# A design review of a three-helix minibinder against a CopG-type target

The most distinctive residue of this site is the target's only tryptophan, a broad aromatic surface with a histidine and two arginines nearby. It belongs to Ribbon-helix-helix protein CopG domain-containing protein, from a family best known for DNA-binding regulators. Every structure and every binding effect described here was computed, and none was measured.

Target sequence: MSRAVRVNATIDQELLRRVDAFAAQRYEDRSTAIRQLVDFALRELHKREAIDSYRGGRVTLRQFAQALGLDLWSAHDLLRAEGVAVAQGPASETGESLQQVSEALQATSRQAD

Starting binder sequence: DNFLENLLNNIAVPAFELLELAEALKKSGASKKALKKIEKKLKKAEKILKKVQKIMDKLDAKKDDKKAYKDAKKAGKKAYKEFKKVLKQ

Folding the sequences together gives this model.
């Protein structure tokens, strides 16, 4: 683990005011707010890149999940929330079982009054 | 090496299709009883999928361990049989 490193950056006054407003809402100092905002931005950019890679077919669902530290169910939910089509896999031997499940549940629904 | 990946997909793809079926039944106004049945199947499918992913992640940490690979295949096959039962019940 790397230790904390001091960095210098110049930002305009309007941006600094927005940072200080963010910090004040959370009862935090400026340094903490900057760290949180930078960390959030890097995580969001990483997530966006992973989604683009999956959408572009460069990674599998498992690889996408691994990149974001998600289980497959959560990864599927995230992609659905982003409007990305998931799991256009080959026909599986369970396809007939799924059809039977669908028919049984429809019959159950018709019988319920 | 491809065995476990294929097995994972043979669970994941139908599990997500089952989720789509549940959404379709909800939109079509299916009965509470039918929705409760599919919700139970979804819970079981989710647990099985997490189990298989965990098996594969554990195996990734134990490179060149023939015994670990053999154990993972056995556990994965068991999970797939369990998943098929979920669909047929």

The tryptophan is W73, flanked by H76, R62 and R80. From there the target's surface turns greasy through L98, V101 and L105, then ends in the small polar residues T108 and S109. The binder is a bundle of three helices. Helix 1 runs along most of the site, helix 2 lies beside it, and helix 3 touches the target around E93 and T94. In the starting model, the binder's F16 sat against W73, while its E5 and E23 paired with R62 and R80. Each variant below carried two swaps, so their separate effects are usually unknown.

## 1. E17Q and E20D

Consider E17Q with E20D, two helix 1 swaps, which were together predicted to improve binding. E17 had rested on the target's L98. Q17 kept that contact and added a side-chain hydrogen bond to the backbone of V86. E20 had only grazed R80, whereas D20 hydrogen-bonded to H76. The likely benefit was new polar contact without loss of the greasy one. Both swaps were carried forward.

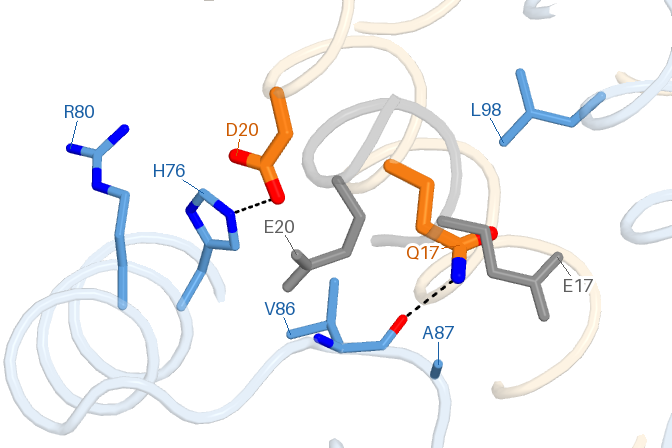
E17Q and E20D, with the old side chains in gray, the new ones in orange and target residues H76, R80, V86, A87 and L98 in blue. Here and below, any dashes link polar atoms that lie close in one sampled model; only those that persist from model to model count as bonds in the text.

## 2. N9Q and Y80W

Computed for N9Q with Y80W: far weaker binding to the target. In the current lead, N9 on helix 1 touched T60, and Y80 on helix 3 lay against T94. The model found no placement of this variant it could trust, so there were no new contacts to read. The bulk of tryptophan may have been hard to fit beside T94, but N9Q could equally have been at fault. The lead stayed as it was.

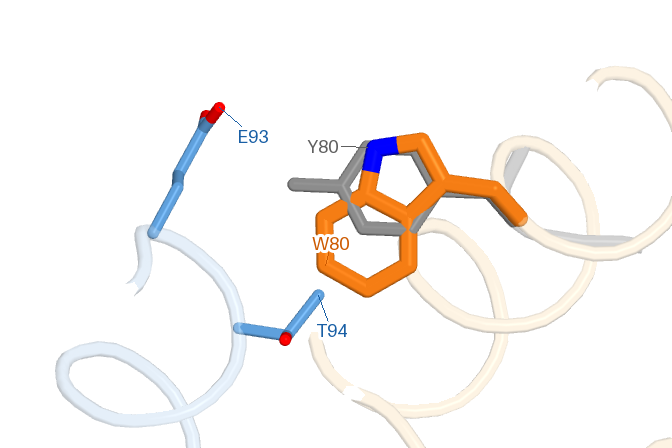
Y80W laid onto the earlier pose, near target residues E93 and T94.

## 3. A34Y and F83N

There was reason to expect that A34Y with F83N would make binding to the target far weaker. A34 is a small helix 2 residue that sat on T108, and F83 on helix 3 covered T94. No reliable pose emerged. Tyrosine is much larger than alanine, and asparagine gives up phenylalanine's greasy ring, so either swap could have done the harm. Neither was kept.

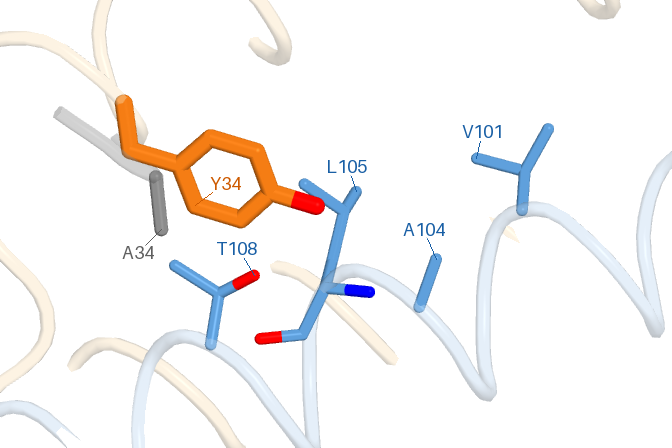
A34Y laid onto the earlier pose, near target residues V101, A104, L105 and T108.

## 4. L21M and A34H

Consider L21M with A34H. Relative to the current lead, the predicted affinity of this binder for the target was lowered. M21 on helix 1 exchanged L21's contact with S102 for V101 and L105. H34 gained a hydrogen bond to S109 and touched A112 as well as T108. Yet the whole pose moved, and E5 lost its packing against R62 while N10 lost its backbone hydrogen bond to T94. Making room for the larger H34 may have cost more than its new contacts returned. The variant was dropped.

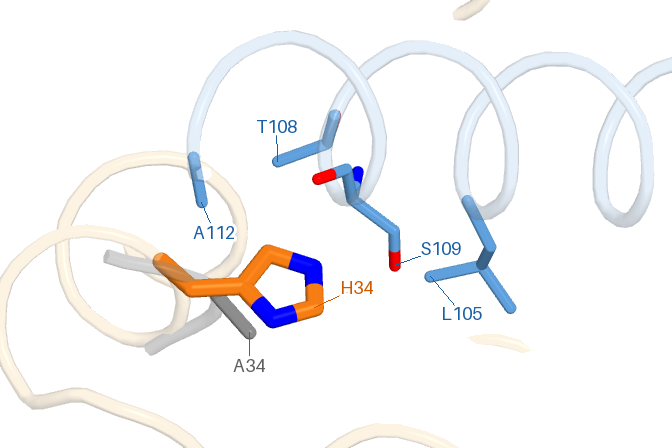
A34H, with the old binder laid onto the new pose, near target residues L105, T108, S109 and A112.

## 5. E5F and F83Y

The form of the binder with E5F and F83Y was predicted to grip the target far less tightly. E5, on helix 1, had hydrogen-bonded to T60, paired its charge with R62 and touched Q63. F83 had lain against T94. The new arrangement could not be modelled with confidence. Phenylalanine carries no charge to offer R62, a plausible reason for the loss, though F83Y was not tested apart from it. The lead was unchanged.

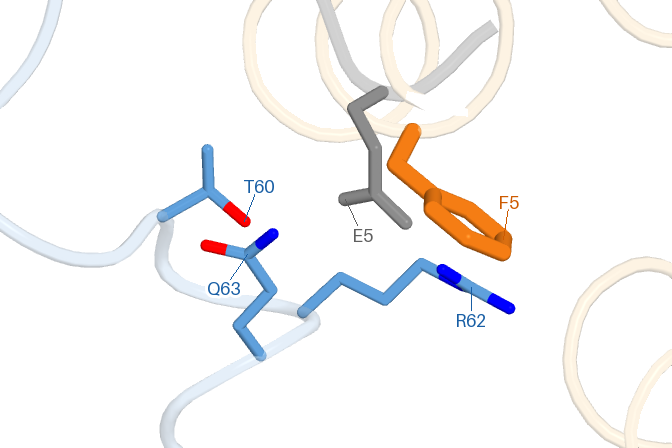
E5F laid onto the earlier pose, near target residues T60, R62 and Q63.

## 6. L8E and N9L

Consider L8E with N9L, neighbors on helix 1, which were predicted to worsen binding. L8 had made only marginal contact with R62, and E8 formed a salt bridge with it. In exchange, E5 lost all its contacts with T60 and R62. L9 grazed L61 where N9 had touched T60. The new acid seems to have replaced E5 at R62 rather than reinforced it. Neither swap was carried on.

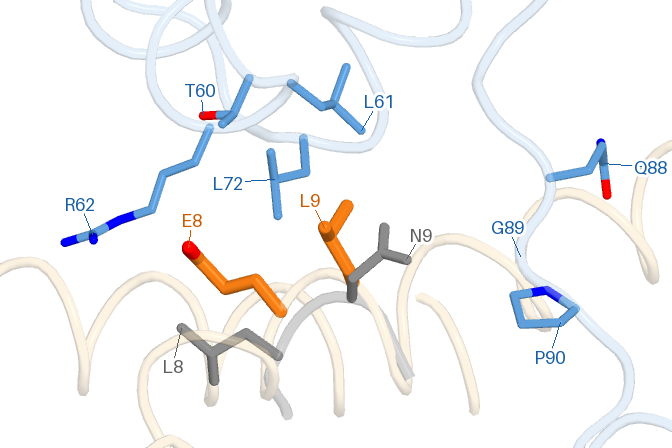
N9L and L8E, near target residues T60, L61, R62, L72, Q88, G89 and P90.

## 7. L25Q and M56P

Computed for L25Q with M56P: far weaker binding to the target. L25, on helix 1, had covered L105, and M56, on helix 2, had covered R62 and L72. The variant gave no dependable pose. Proline commonly disrupts a helix when placed within one, and glutamine is a poorer match for a leucine, so both swaps are suspects. The lead stood.

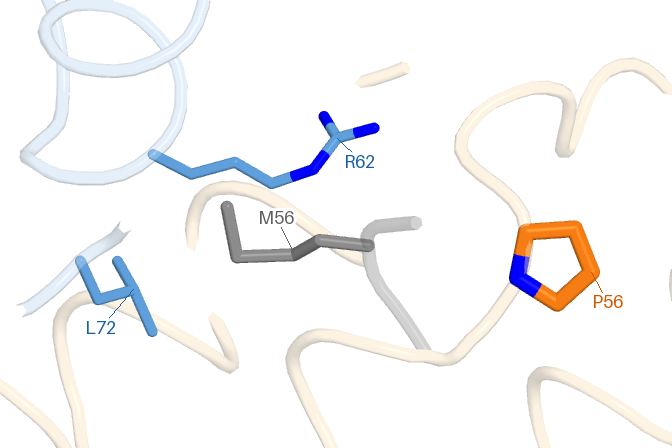
M56P laid onto the earlier pose, near target residues R62 and L72.

## 8. P14L and L18D

There was reason to expect that P14L with L18D would make binding to the target far weaker. These residues sit one turn apart on helix 1, where P14 met T94 and L18 met L98. The model offered no trustworthy arrangement. A charged aspartate facing a leucine is the likelier culprit, but P14L cannot be cleared. Both were discarded.

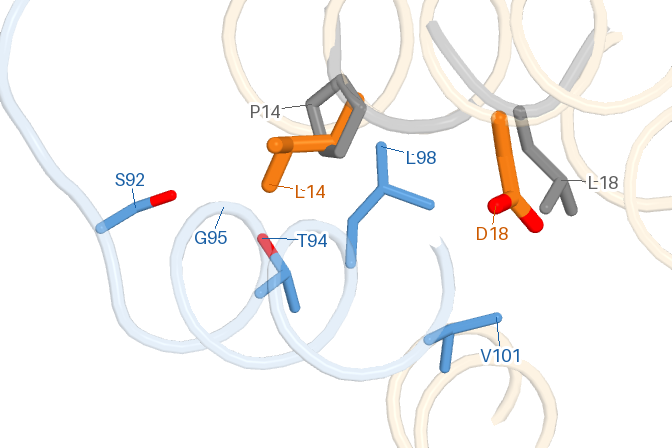
P14L and L18D laid onto the earlier pose, near target residues S92, T94, G95, L98 and V101.

## 9. N10T and I38Q

Consider N10T with I38Q. Relative to the current lead, the predicted affinity of this binder for the target was lowered. N10 on helix 1 had made a backbone hydrogen bond to T94, and I38 on helix 2 had lain on L105. Neither T10 nor Q38 held a lasting contact. The pose shifted, and L18, K37 and K41 lost their places on L98, L105 and V101. Polar Q38 probably suited L105 less well than isoleucine. The variant went no further.

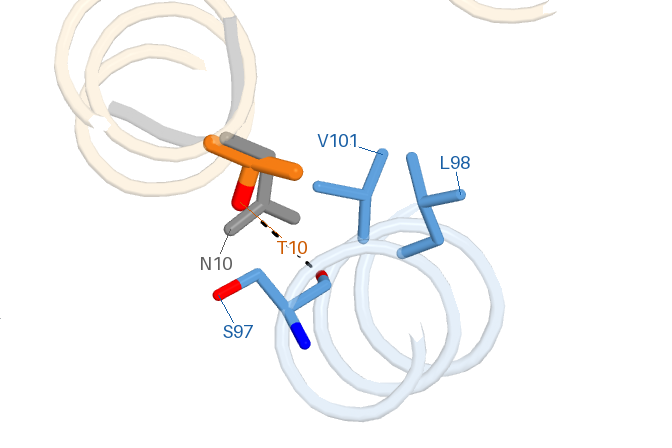
N10T, with the old binder laid onto the new pose, near target residues S97, L98 and V101.

## 10. I38V and D60E

The form of the binder with I38V and D60E was predicted to grip the target more tightly. Both positions are on helix 2. V38 held I38's contact with L105, as a greasy side chain should. D60 had bonded to R62 and Q66, but E60 kept no steady contact. Elsewhere, L8 reached L72 and the N9 side chain hydrogen-bonded to the backbone of G89, while P14 left T94 and M56 left R62. These mixed changes do not clearly explain the gain. Both swaps joined the current lead.

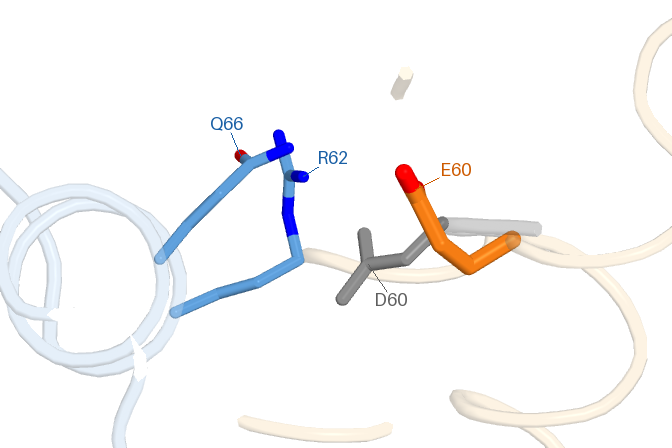
D60E, near target residues R62 and Q66.

## 11. P14W and K33L

Consider P14W with K33L, which were predicted to worsen binding. P14 had only brushed T94 and L98. W14 hydrogen-bonded to Q88 and rested on V101, while L33 on helix 2 lost K33's contact with T108. The pose shifted, and L8 and N9 gave up their contacts with L72 and G89. The large tryptophan may have forced that move. The lead was kept.

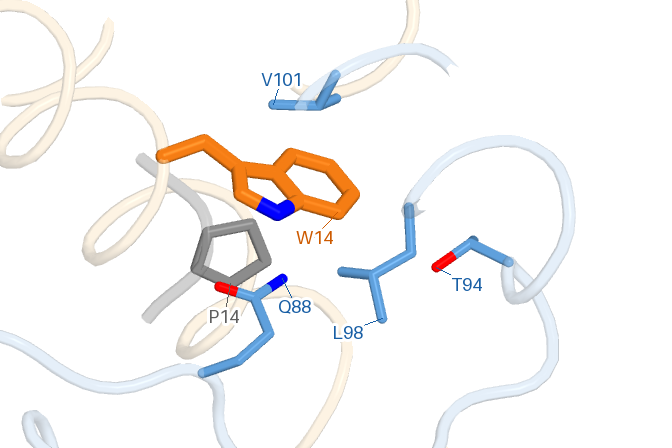
P14W, near target residues Q88, T94, L98 and V101.

## 12. E5D and N10P

Computed for E5D with N10P: far weaker binding to the target. E5 had bonded to T60 and R62, and N10 had its backbone hydrogen bond to T94. No credible pose was found. Aspartate keeps the negative charge but is shorter than glutamate, so it may not have reached both partners. N10P remained a second possible cause. Neither was adopted.

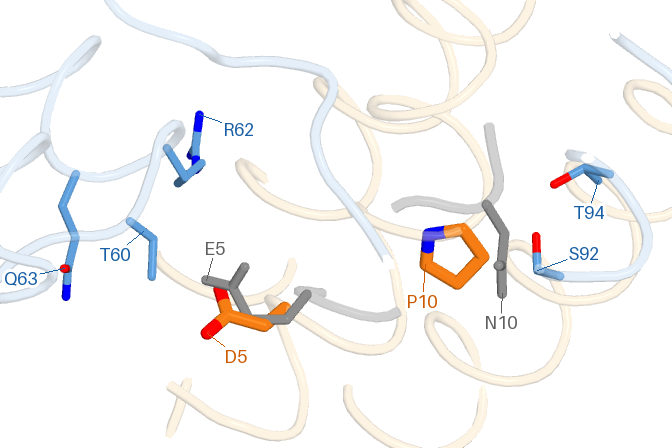
E5D and N10P laid near target residues T60, R62, Q63, S92 and T94.

## 13. N9E and N10P

There was reason to expect that N9E with N10P would make binding to the target stronger. N9's side chain had hydrogen-bonded to the backbone of G89. E9's side chain instead bonded to the backbone of L61 and rested on T60. P10 preserved the backbone hydrogen bond to T94. P14 also returned to T94, M56 to R62, and E60 now hydrogen-bonded to Q66, though L8 and Q53 left L72. The new polar contacts may have outweighed those losses. Both swaps were carried forward.

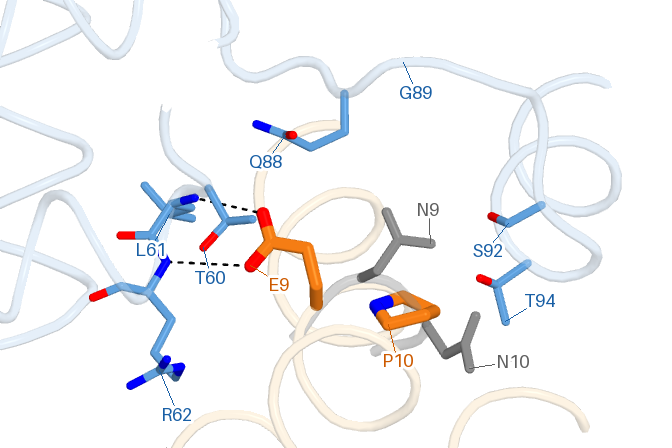
N9E and N10P, near target residues T60, L61, R62, Q88, G89, S92 and T94.

## 14. D20I and K84Y

Consider D20I with K84Y. Relative to the current lead, the predicted affinity of this binder for the target was lowered greatly. D20 had bonded to H76 and paired with R80, and K84 on helix 3 had paired with E93. The model gave no pose worth reading. Both swaps removed a charge that faced an opposite one, a likely source of the loss. The lead remained.

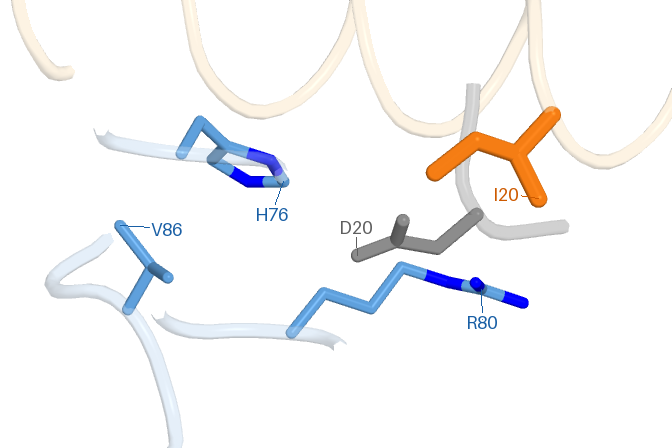
D20I laid near target residues H76, R80 and V86.

## 15. E46S and E60F

The form of the binder with E46S and E60F was predicted to grip the target far less tightly. On helix 2, E46 had hydrogen-bonded to W73 and E60 to Q66. No firm pose resulted. Serine is shorter than glutamate, and phenylalanine's side chain cannot hydrogen-bond to Q66, so both contacts were probably at risk. The variant was set aside.

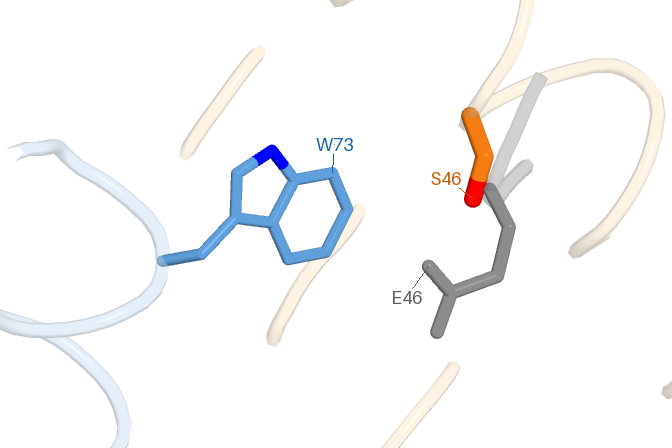
E46S, near target residue W73.

## 16. E5K and E23D

Consider E5K with E23D, both on helix 1, which were predicted to worsen binding greatly. E5 had paired with R62 and E23 with R80. The pose could not be trusted. Lysine and arginine are both positive, so K5 would be expected to repel R62, while the effect of E23D alone is unknown. Neither was retained.

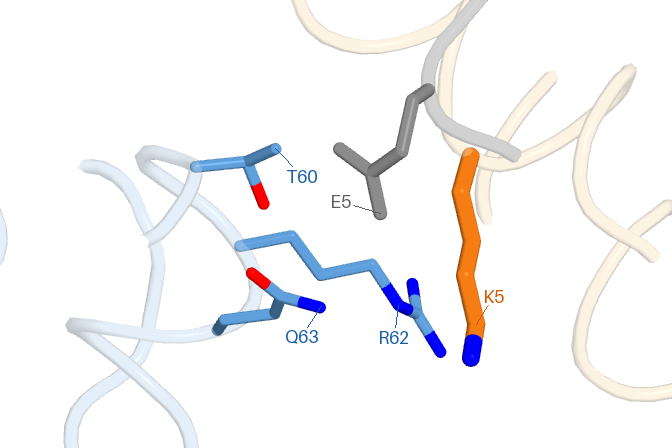
E5K, near target residues T60, R62 and Q63.

## 17. K37S and E46K

Computed for K37S with E46K: far weaker binding to the target. K37 on helix 2 had covered L105 and T108, and the shorter S37 held nothing steadily. K46 still lay against W73 but lost E46's hydrogen bond. S31 and A34 also came away from S109. The loss of K37's reach may have loosened this end, though the two swaps were not separated. The lead was left intact.

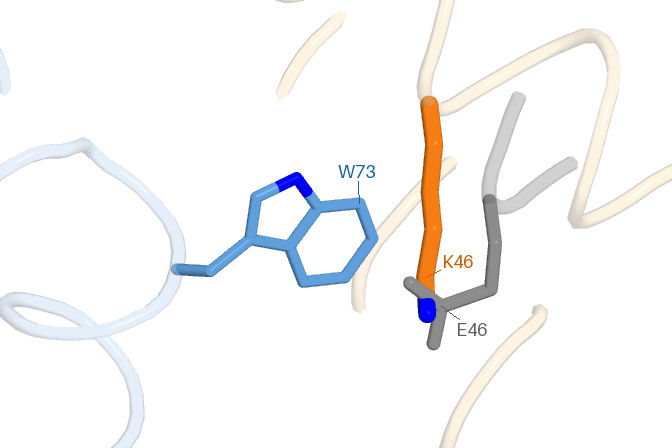
E46K, near target residue W73.

## The design that stands

The best design overall is the variant from the ninth and tenth positions' paired swap, N9E with N10P, built on E17Q, E20D, I38V and D60E. It was predicted to bind far better than the starting binder.

Final binder sequence: DNFLENLLEPIAVPAFQLLDLAEALKKSGASKKALKKVEKKLKKAEKILKKVQKIMDKLEAKKDDKKAYKDAKKAGKKAYKEFKKVLKQ

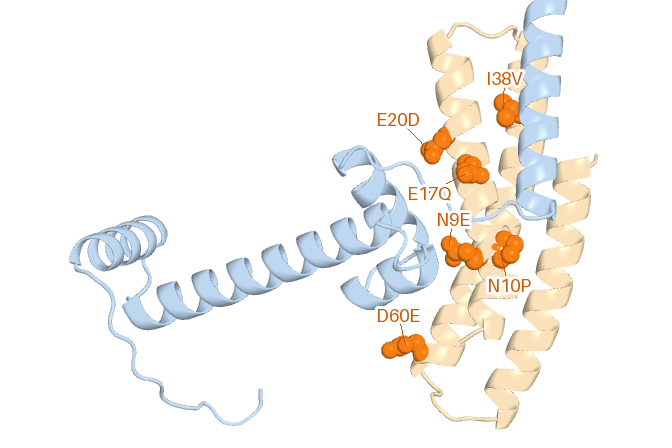
The whole final complex, with the target in pale blue, the binder in pale orange and the side chains that differ from the start as orange spheres.

## What this target wants from a binder

The predictions favor acids on helix 1 opposite the target's positive patch: E5 for R62, with D20 and E23 for R80. Aspartate, phenylalanine and lysine at position 5 all appeared in much weaker variants, each with a different partner swap. On helix 2, E46 beside W73 looks worth keeping, since serine and lysine there both came with large losses.

Along L98, S102 and L105, the predictions favor greasy side chains at L18, L21, L25 and V38. Polar or charged replacements at 18, 25 and 38 all came in weaker variants. A34 is best left small near T108 and S109, and P14 and F83 best left alone, because both replacements tried at each were in losing pairs.

Polar side chains that reach the target's backbone also look useful: Q17 to V86 and E9 to L61. P10 is less certain, having appeared in one much weaker pair and one stronger one. Above all, avoid bulk where the fit is close, and avoid removing or reversing charge near R62 and R80. Because the swaps came in pairs, testing them singly would be the most informative next step.